Mutational analysis of an antibody Fv designed against an ArsR-type protein

One loop glutamate stood out in the target site, because both antibody chains met it in the starting model. The target was a bacterial HTH ArsR-type domain-containing protein, and the binder was an Fv with heavy-chain (HC) and light-chain (LC) variable domains. All structures and binding effects described here were computed, not measured.

Target sequence: MNRVVTNIDDVATILKLLGDKTRLTMMALLDNKNCCVCELVEFFQMSQPAISQHLRKLKDAGLLNETKKAQWVFYSVNKEHEMYSLIQDILAHVPDQQEKLKELEEKGTRILCE

Starting design: VH: QVQLQESGPGLVKPSETLSLTCTVSGGSISSSNNAWGWIRQPPGKGLEWIGSIYSNGNTLYNPSLKSRVTISVDTSKNQFSLKMNSMTAADTAVYYCARLGSTPTGGGPFWRPYGFAYWGQGTLVTVSS VL: QSALTQPPSVSGAPGQRVAISCTGSSADVRAFHAVHWYQQLPRTAPKLLIYGDENRPSGVPDRFSGSQSGTSASLVITGLQPEDEADYFCQSFDNSLNAKVFGTGTKVTVL

Folding the sequences together gives this model.
């Protein structure tokens, strides 16, 4: 197999980041969709400062892309990250978050950040 | 200054395996902020990304090609390589090796790759019986 | 197949401004990832011109600029010069294809 773990510190860094339930769920959600902070606040039912702190930790590790649209910032997973194959392996064990997101969109609770 | 040079056969028969090597000079292939890629261009057509490999050995492949592509690194020779099985006439193209550029992240231990900053000159591979 | 569409050609007289669009087939392509631009002179390898939507590598003249708006990215060349006659490609990452993708390419002709 060509999958080689060559740096324990890098793997440990990823595992520490994703060992938090909120950040793990956040990565699973953002792997397929872009979201602004307001949408994540609604999804997680957490305060905006708490959501922003989690996003900052993921962003500082290079795991997120930021895209500005007008006054809003949207986040998505950086699939070009050197550790993305490990992240995908981890996320394969996480329940699909898209049904919860779709349910929120159908109830009209998803905030339009445009 | 980093330089890249492709080497390998210019002619491959249908159904056979293409093997290309990219020799890197002016820099180390094993540096932690390096990533390397293969891109091809059929004559007169656009560019297609084949795959990339990071210094840690992790790979990312174009899913349309993944079943027949392997990219590997030989740090002792400062080289990385492309192996592509089951070649057909549609695989006739100029093949480029390239290095991704990198920028620091916001404070983490990782780097953020960006576009392909350095390219080899390219090598034409023709698939013909 | 490419998820990034560019006009097949644009032209301008020396000194004029040309713009090249790069449009994703869906909002997910453009909204997720930055766009990079490459110049390919005849019979040469591509050269990185713009990365991360708007950044110029060292040695690229400031008459080349990049920008983004919504699902579209743009490369602008001001003060068009004869040596700018080349093919130009955008490149991003397509989440639906899970692949780095290049745009369809634009030939710039200097009149």
């Amino acid at each position: 197999m060509n999958r080689v773990v060559t740096n324990i510190d890098d793997v440990a860094t990823i595992l520490k980041l994703l060992g938090d339930k909120t950040r793990l769920t956040m990565m699973a959600l953002l792997d397929n969709k872009n979201c602004c902070v307001c949408e994540l606040v609604e999804f997680f039912q957490m305060s905006q400062p708490a959501i922003s702190q989690h996003l900052r930790k993921l962003k500082d590790a290079g795991l997120l892309n930021e895209t500005k649209k007008a006054q809003w910032v949207f986040y998505s997973v950086n699939k070009e990250h050197e550790m993305y194959s490990l992240i995908q392996d981890i996320l394969a064990h996480v329940p699909d978050q898209q049904e919860k997101l779709k349910e929120l969109e159908e109830k009209g609770t998803r905030i339009l950040c445009e | 200054q980093v330089q890249l040079q492709e080497s390998g056969p210019g002619l491959v028969k249908p159904s056979e395996t293409l093997s290309l090597t990219c020799t890197v000079s002016g820099g180390s292939i094993s540096s932690s902020n390096n990533a390397w890629g293969w891109i091809r261009q059929p004559p007169g057509k656009g560019l297609e990304w084949i795959g990339s490999i990071y210094s840690n050995g992790n790979t990312l492949y174009n899913p349309s090609l993944k079943s027949r592509v392997t990219i590997s690194v030989d740090t002792s020779k400062n080289q990385f390589s492309l192996k592509m099985n089951s070649m057909t006439a549609a695989d006739t193209a100029v093949y480029y090796c390239a290095r991704l550029g990198s920028t620091p992240t916001g404070g983490g231990p990782f780097w953020r790759p960006y576009g392909f900053a350095y390219w080899g000159q390219g090598t034409l591979v023709t698939v013909s019986s | 197949q490419s998820a990034l569409t560019q006009p097949p050609s644009v032209s301008g007289a020396p000194g004029q401004r040309v713009a090249i669009s790069c449009t994703g087939s869906s909002a997910d392509v453009r909204a997720f990832h930055a766009v990079h631009w490459y110049q390919q002179l005849p019979r040469t390898a591509p050269k990185l011109l713009i990365y991360g939507d708007e950044n110029r590598p060292s040695g690229v003249p400031d008459r080349f600029s990049g920008s983004q708006s919504g699902t579209s990215a743009s490369l602008v060349i001001t003060g068009l010069q004869p040596e700018d006659e080349a093919d130009y490609f955008c490149q991003s990452f397509d989440n639906s294809l899970n692949a780095k993708v290049f745009g369809t390419g634009t030939k710039v002709t200097v009149l």

Numbering is sequential along each chain; binder residues carry an HC or LC prefix, and unprefixed residues belong to the target. The glutamate, Glu80, formed a salt bridge with LC Lys100, while its backbone hydrogen-bonded to HC Tyr54. Nearby, HC Phe110 lay against Asp10, Thr13, Ile14, Ala61, His81, Glu82 and Met83. Each round was compared with the parent sequence, the best design up to that point.

Round 1. Applied to this binder, HC Tyr54Val/Gly107Arg/Phe110Thr with LC Phe32Met was predicted to be highly detrimental to binding. HC Gly107 and LC Phe32 had only grazed the target, whereas the rings of HC Tyr54 and HC Phe110 had rested on it. The variant could not be placed reliably. Lost aromatic packing was a plausible cause, although no mutation was isolated.

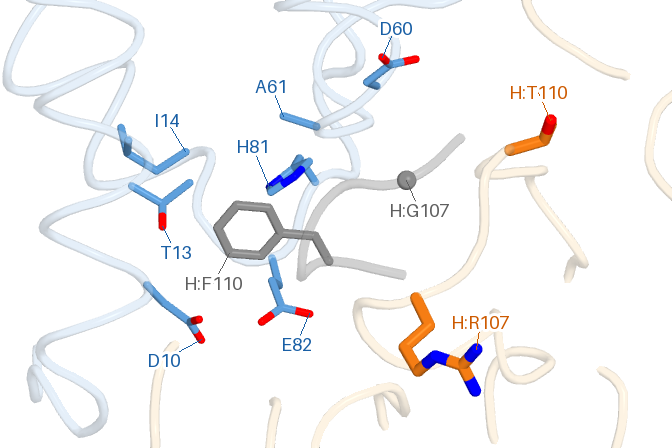
HC Gly107Arg/Phe110Thr is overlaid on the parent pose, with old side chains gray, new ones orange and target residues, including Ile14, Asp60 and His81, blue. Only one of the repeated predictions is pictured each time, with dashes for its possible hydrogen bonds; only those that persist from model to model count as bonds in the text.

Round 2. In this model, HC Ser32Arg appeared to leave the binder better at binding the target. The CDR-H1 serine had scarcely reached Glu82, but arginine formed salt bridges with both Asp10 and Glu82. Its long, positive side chain probably suited this acidic pair. CDR-H3 also gained hydrogen bonds to the backbones of Asp60 and Gly62. The mutation was carried forward.

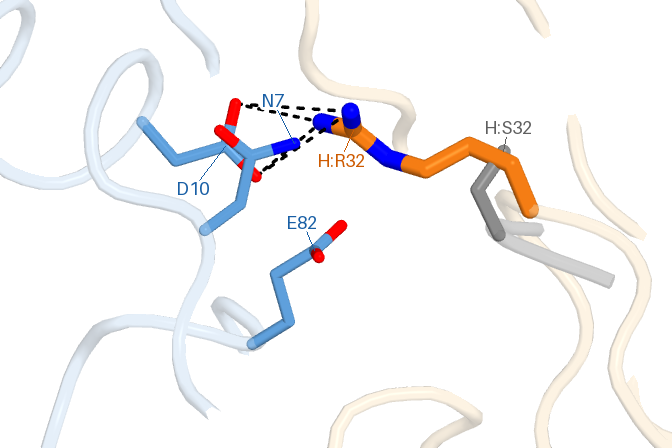
HC Ser32Arg is shown with Asn7, Asp10 and Glu82.

Round 3. For HC Ser55Gly/Arg112Pro with LC Arg30Met/Ala31Val, predicted binding was much lower. HC Arg112 in CDR-H3 had hydrogen-bonded to Asn65 and the backbones of Gly62 and Leu64, and LC Arg30 had paired with Glu39; the other two positions made only marginal contact. No dependable complex emerged. Proline cannot donate hydrogen bonds and may have distorted the loop, but its share of the loss was unresolved.

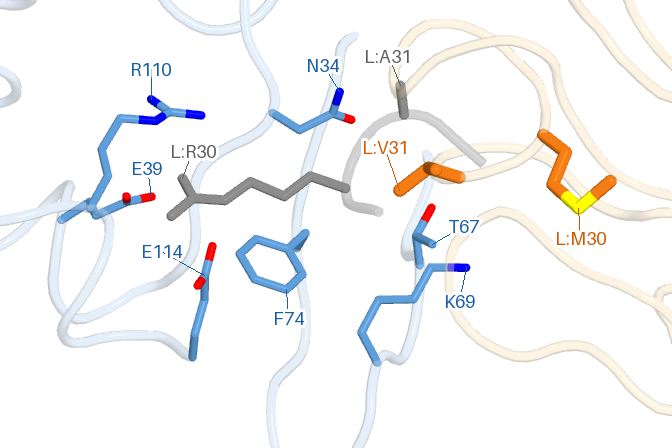
LC Arg30Met/Ala31Val is overlaid on the parent pose near Asn34, Glu39 and Phe74.

Round 4. When HC Phe110Leu was made in this binder, modelled binding went down sharply. The CDR-H3 phenylalanine had occupied the junction of Ile14, Ala61 and the His81 to Met83 loop, and with leucine the binder's placement became uncertain. Hydrophobicity alone therefore seemed insufficient, and the site probably needed the larger, flat ring.

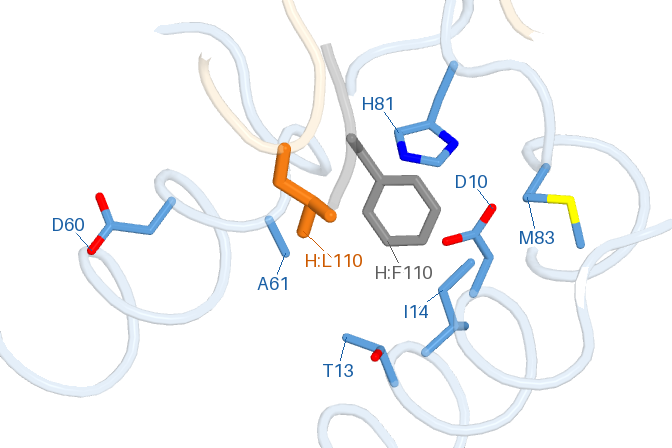
HC Phe110Leu is shown with Ile14, Ala61, His81 and Met83.

Round 5. HC Gly106Asn/Phe110Gln with LC Arg30Trp/Ala31Thr was expected to lower affinity greatly. The set put a polar amide in place of the HC Phe110 ring, removed the charge facing Glu39 and altered two peripheral residues. No credible binding geometry remained. Given round 4, losing the ring may have been enough.

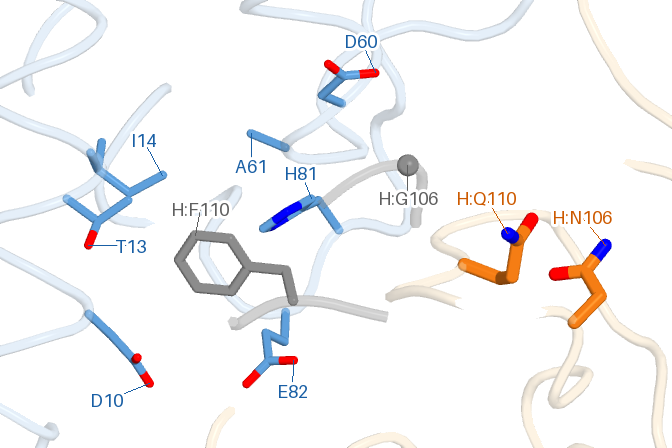
HC Gly106Asn/Phe110Gln is overlaid on the parent pose near Ile14, Asp60 and His81.

Round 6. Applied alone, LC Arg30Gly was predicted to be neutral for binding. This CDR-L1 position lost its Glu39 salt bridge and its packing against Asn34 and Phe74, but kept a backbone hydrogen bond to Asn34. Compensation seemed likely, since LC Val29 took up contacts with Asn34 and Phe74, and a close approach to the like-charged Arg110 disappeared. The parent sequence was retained.

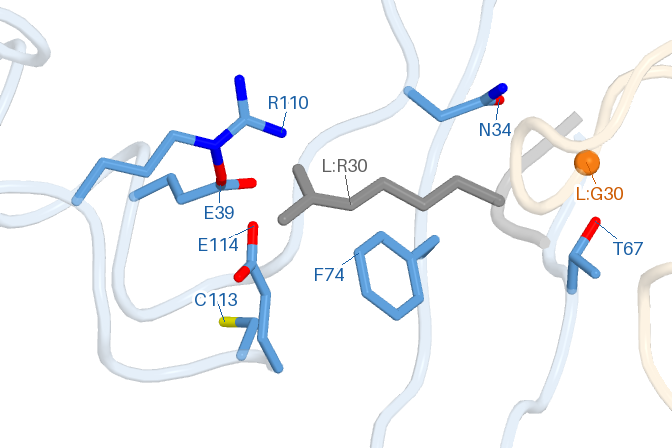
LC Arg30Gly is shown with Asn34, Glu39, Phe74 and Arg110.

Round 7. In the model, HC Asn33Gly appeared to leave the binder no better or worse at binding. Neither residue made a persistent target contact from this CDR-H1 position, even though it adjoined HC Arg32. The mutation was not kept.

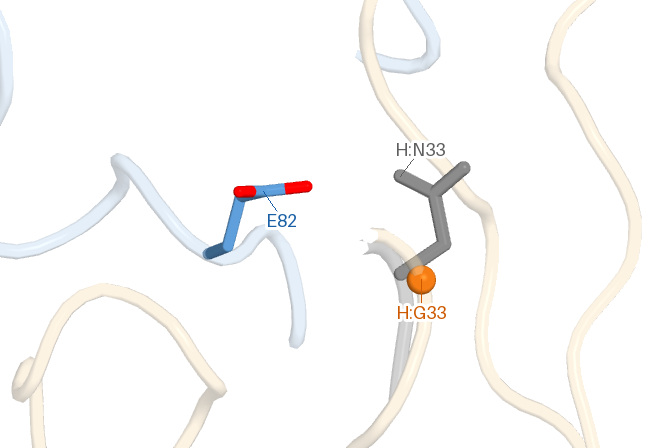
HC Asn33Gly is shown with Glu82.

Round 8. For HC Asn58Tyr, computed binding was higher. The CDR-H2 asparagine had hydrogen-bonded to the Glu82 backbone. Tyrosine bonded to the Lys79 backbone instead and lay against His81, Glu82, Tyr84 and Ser85, while HC Tyr54, HC Trp111 and LC Asn98 gained packing along the same stretch. The ring probably helped by covering more surface while preserving a polar anchor. The mutation entered the parent sequence.

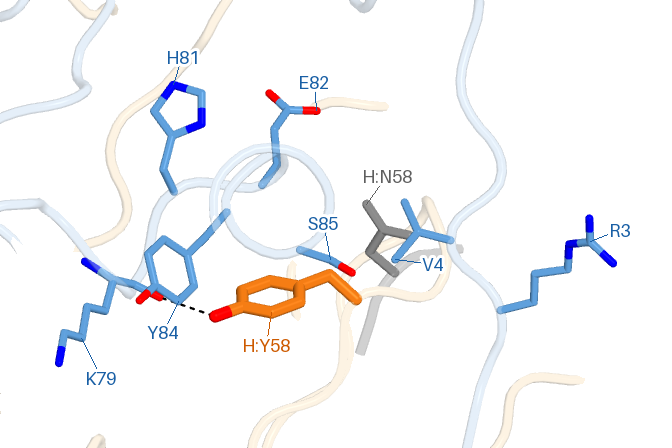
HC Asn58Tyr is shown with Lys79, His81, Glu82, Tyr84 and Ser85.

Round 9. When LC His33Glu was introduced, predicted binding stayed about level. In the parent sequence, this CDR-L1 histidine only brushed Asn65, Thr67 and Ser76. Glutamate packed against the first and hydrogen-bonded to the other two, but HC Arg112 lost its bond to Gly62. Such exchanges, or the cost of desolvating a carboxylate, may have cancelled the gain. The mutation was not adopted in this round.

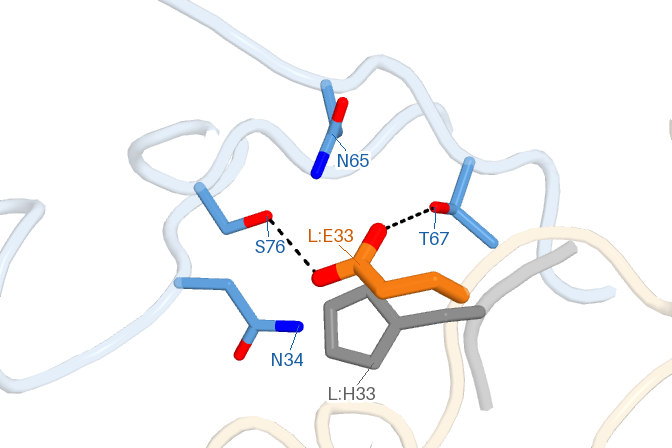
LC His33Glu is shown with Asn65, Thr67 and Ser76.

Round 10. HC Arg32Lys/Tyr58Leu/Phe110Tyr/Pro113Val was expected to reduce affinity severely. It shortened the cation between Asp10 and Glu82, removed the ring beside Tyr84, added a hydroxyl to HC Phe110 and replaced a proline resting on Glu80. The model found no trustworthy arrangement. The hydroxyl may have fitted poorly near Ile14 and Met83, but any of the four mutations could have contributed.

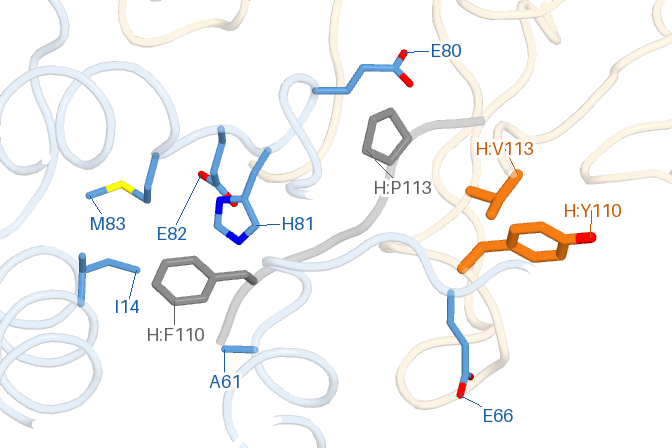
HC Phe110Tyr/Pro113Val is overlaid on the parent pose near Ile14, Glu80 and Met83.

Round 11. Applied to the parent sequence, LC Ala34Ser was predicted to be neutral for binding. Neither alanine nor serine engaged the target steadily from this CDR-L1 position, so the added hydroxyl apparently found no partner there. The parent sequence was unchanged.

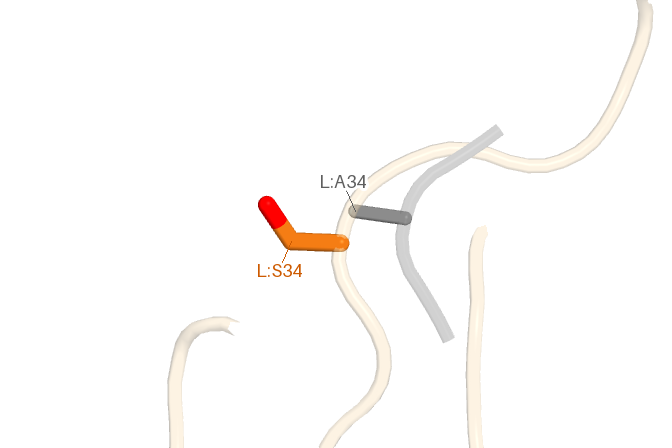
LC Ala34Ser is shown with no target residue close enough to draw.

Round 12. In this model, HC Gly57Asp/Gly107Leu with LC His33Glu/Ala34Ser appeared to improve binding. HC Asp57 in CDR-H2 formed a salt bridge with Arg3, which glycine had hardly contacted. HC Leu107 kept the backbone hydrogen bond to Asp60 and added packing against it. LC Glu33 bonded to Asn65 and Ser76, while LC Ser34 only skimmed the surface. Both LC mutations had been neutral singly, which suggested that the gain came from the HC pair or from the combination. All four were carried forward.

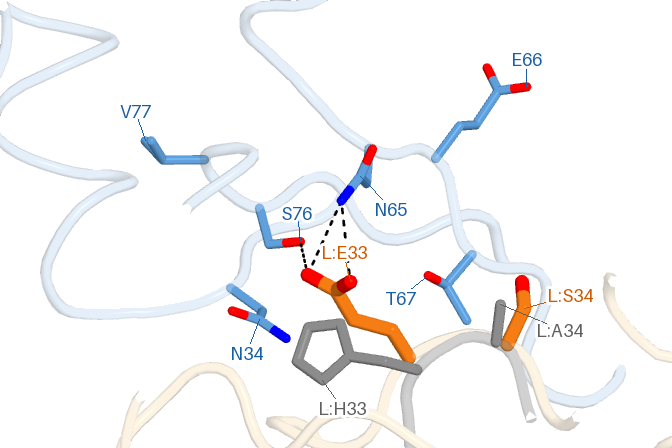
LC His33Glu/Ala34Ser is shown with Asn65, Glu66, Thr67 and Ser76.

Round 13. For LC Val35Ile, modelled binding was steady. This CDR-L1 position had no lasting target contact with either side chain. A hydrogen bond appeared elsewhere, between HC Asn56 and Thr6, without evident benefit, and the mutation was dropped.

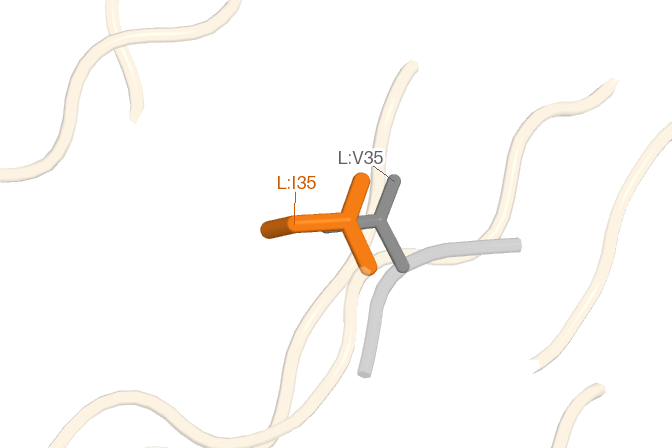
LC Val35Ile is shown with no target residue within drawing range.

Round 14. When HC Arg32Lys/Leu100Met/Thr105Val/Leu107Thr was made, predicted binding went down. HC Lys32 preserved both salt bridges, and HC Met100 stayed at the margin of Glu80. However, HC Val105, lacking a hydroxyl, lost the hydrogen bond to the Asp60 backbone, HC Thr107 disengaged, and HC Gly106 also lost its bond to Asp60. A looser CDR-H3 hold on Asp60 was the likeliest explanation, though the mutations were not separated.

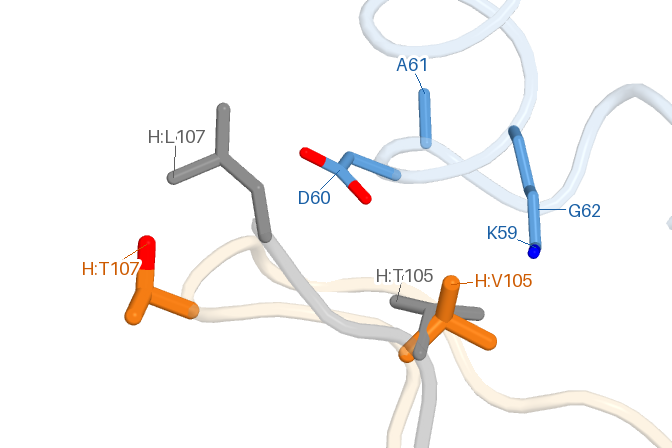
HC Thr105Val/Leu107Thr is shown with Lys59, Asp60, Ala61 and Gly62.

Round 15. HC Arg32Ile/Tyr58Asn/Leu60Glu with LC Phe32Ser was expected to lower affinity markedly. The set removed the charge gained in round 2, reversed round 8, put an acid near Lys79 and Glu80, and changed a residue whose backbone had bonded to Lys69. The complex was too uncertain to interpret, but lost packing and a more negative surface facing Glu80 and Glu82 were plausible causes.

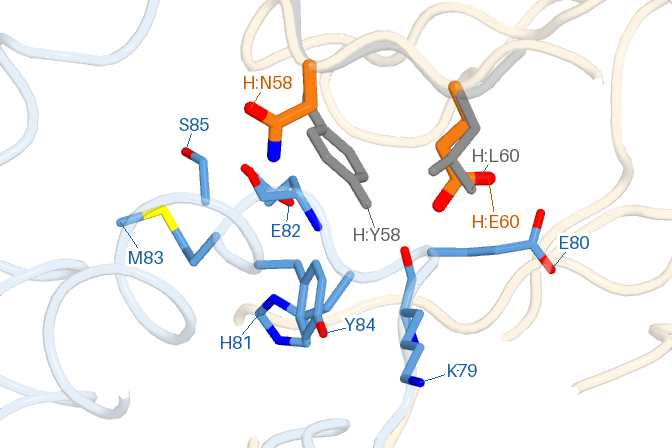
HC Tyr58Asn/Leu60Glu is overlaid on the parent pose near Lys79, Glu80, Glu82 and Tyr84.

Round 16. Applied to this binder, HC Pro113Ala was predicted to be detrimental to binding. The CDR-H3 proline had packed against Glu80, which alanine scarcely reached. LC Gln68 also lost packing against Lys68, and LC Asn95 lost its bond to the Val77 backbone. Proline probably supplied both contact surface and loop rigidity, and it was retained.

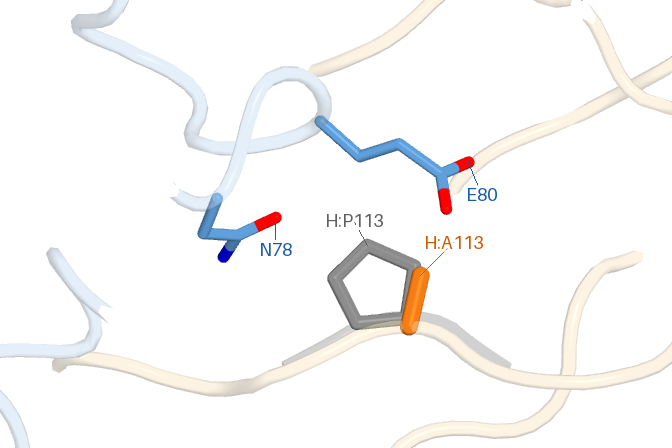
HC Pro113Ala is shown with Asn78 and Glu80.

The best design overall came from round 12 and carried HC Ser32Arg/Gly57Asp/Asn58Tyr/Gly107Leu and LC His33Glu/Ala34Ser. It was predicted to bind far better than the starting design, and its interface was modelled with confidence.

Final design: VH: QVQLQESGPGLVKPSETLSLTCTVSGGSISSRNNAWGWIRQPPGKGLEWIGSIYSNDYTLYNPSLKSRVTISVDTSKNQFSLKMNSMTAADTAVYYCARLGSTPTGLGPFWRPYGFAYWGQGTLVTVSS VL: QSALTQPPSVSGAPGQRVAISCTGSSADVRAFESVHWYQQLPRTAPKLLIYGDENRPSGVPDRFSGSQSGTSASLVITGLQPEDEADYFCQSFDNSLNAKVFGTGTKVTVL

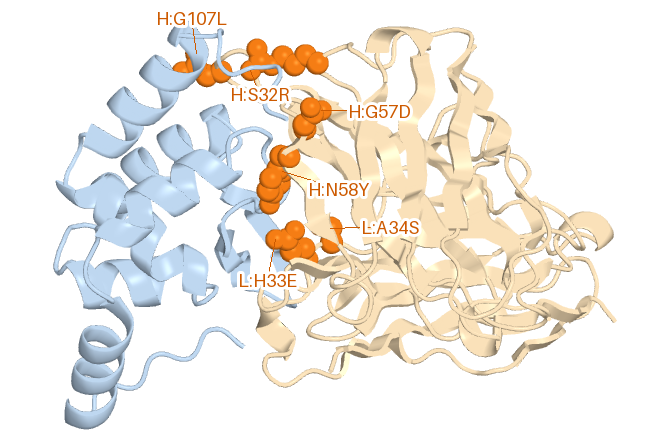
The final complex is shown with the target pale blue, the binder pale orange and side chains that differ from the start as orange spheres.

Taken together, the predictions favored phenylalanine at HC 110, set against Ile14, His81 and Met83. Every variant lacking it fared far worse, although only leucine was tested alone. They also favored a long cation at HC 32 for Asp10 and Glu82, tyrosine at HC 58 along Lys79 to Tyr84, and proline at HC 113 against Glu80. Evidence from combined mutations was less direct, but supported an acid at HC 57 facing Arg3, HC Thr105 and HC Leu107 around Asp60, and HC Arg112 as a hydrogen-bond donor near Asn65. LC Phe93, LC Asn95, LC Asn98 and LC Lys100 completed the hold on Lys79 and Glu80, but were never varied.

The predictions argued against shrinking the central rings and, more tentatively, against removing CDR-H3 hydrogen-bond donors or the positive charge facing Asp10 and Glu82. Single mutations at LC 30, LC 33, LC 34, LC 35 and HC 33 left predicted binding about the same, even where polar contacts were gained or lost, so these positions appeared tolerant but offered little gain on their own.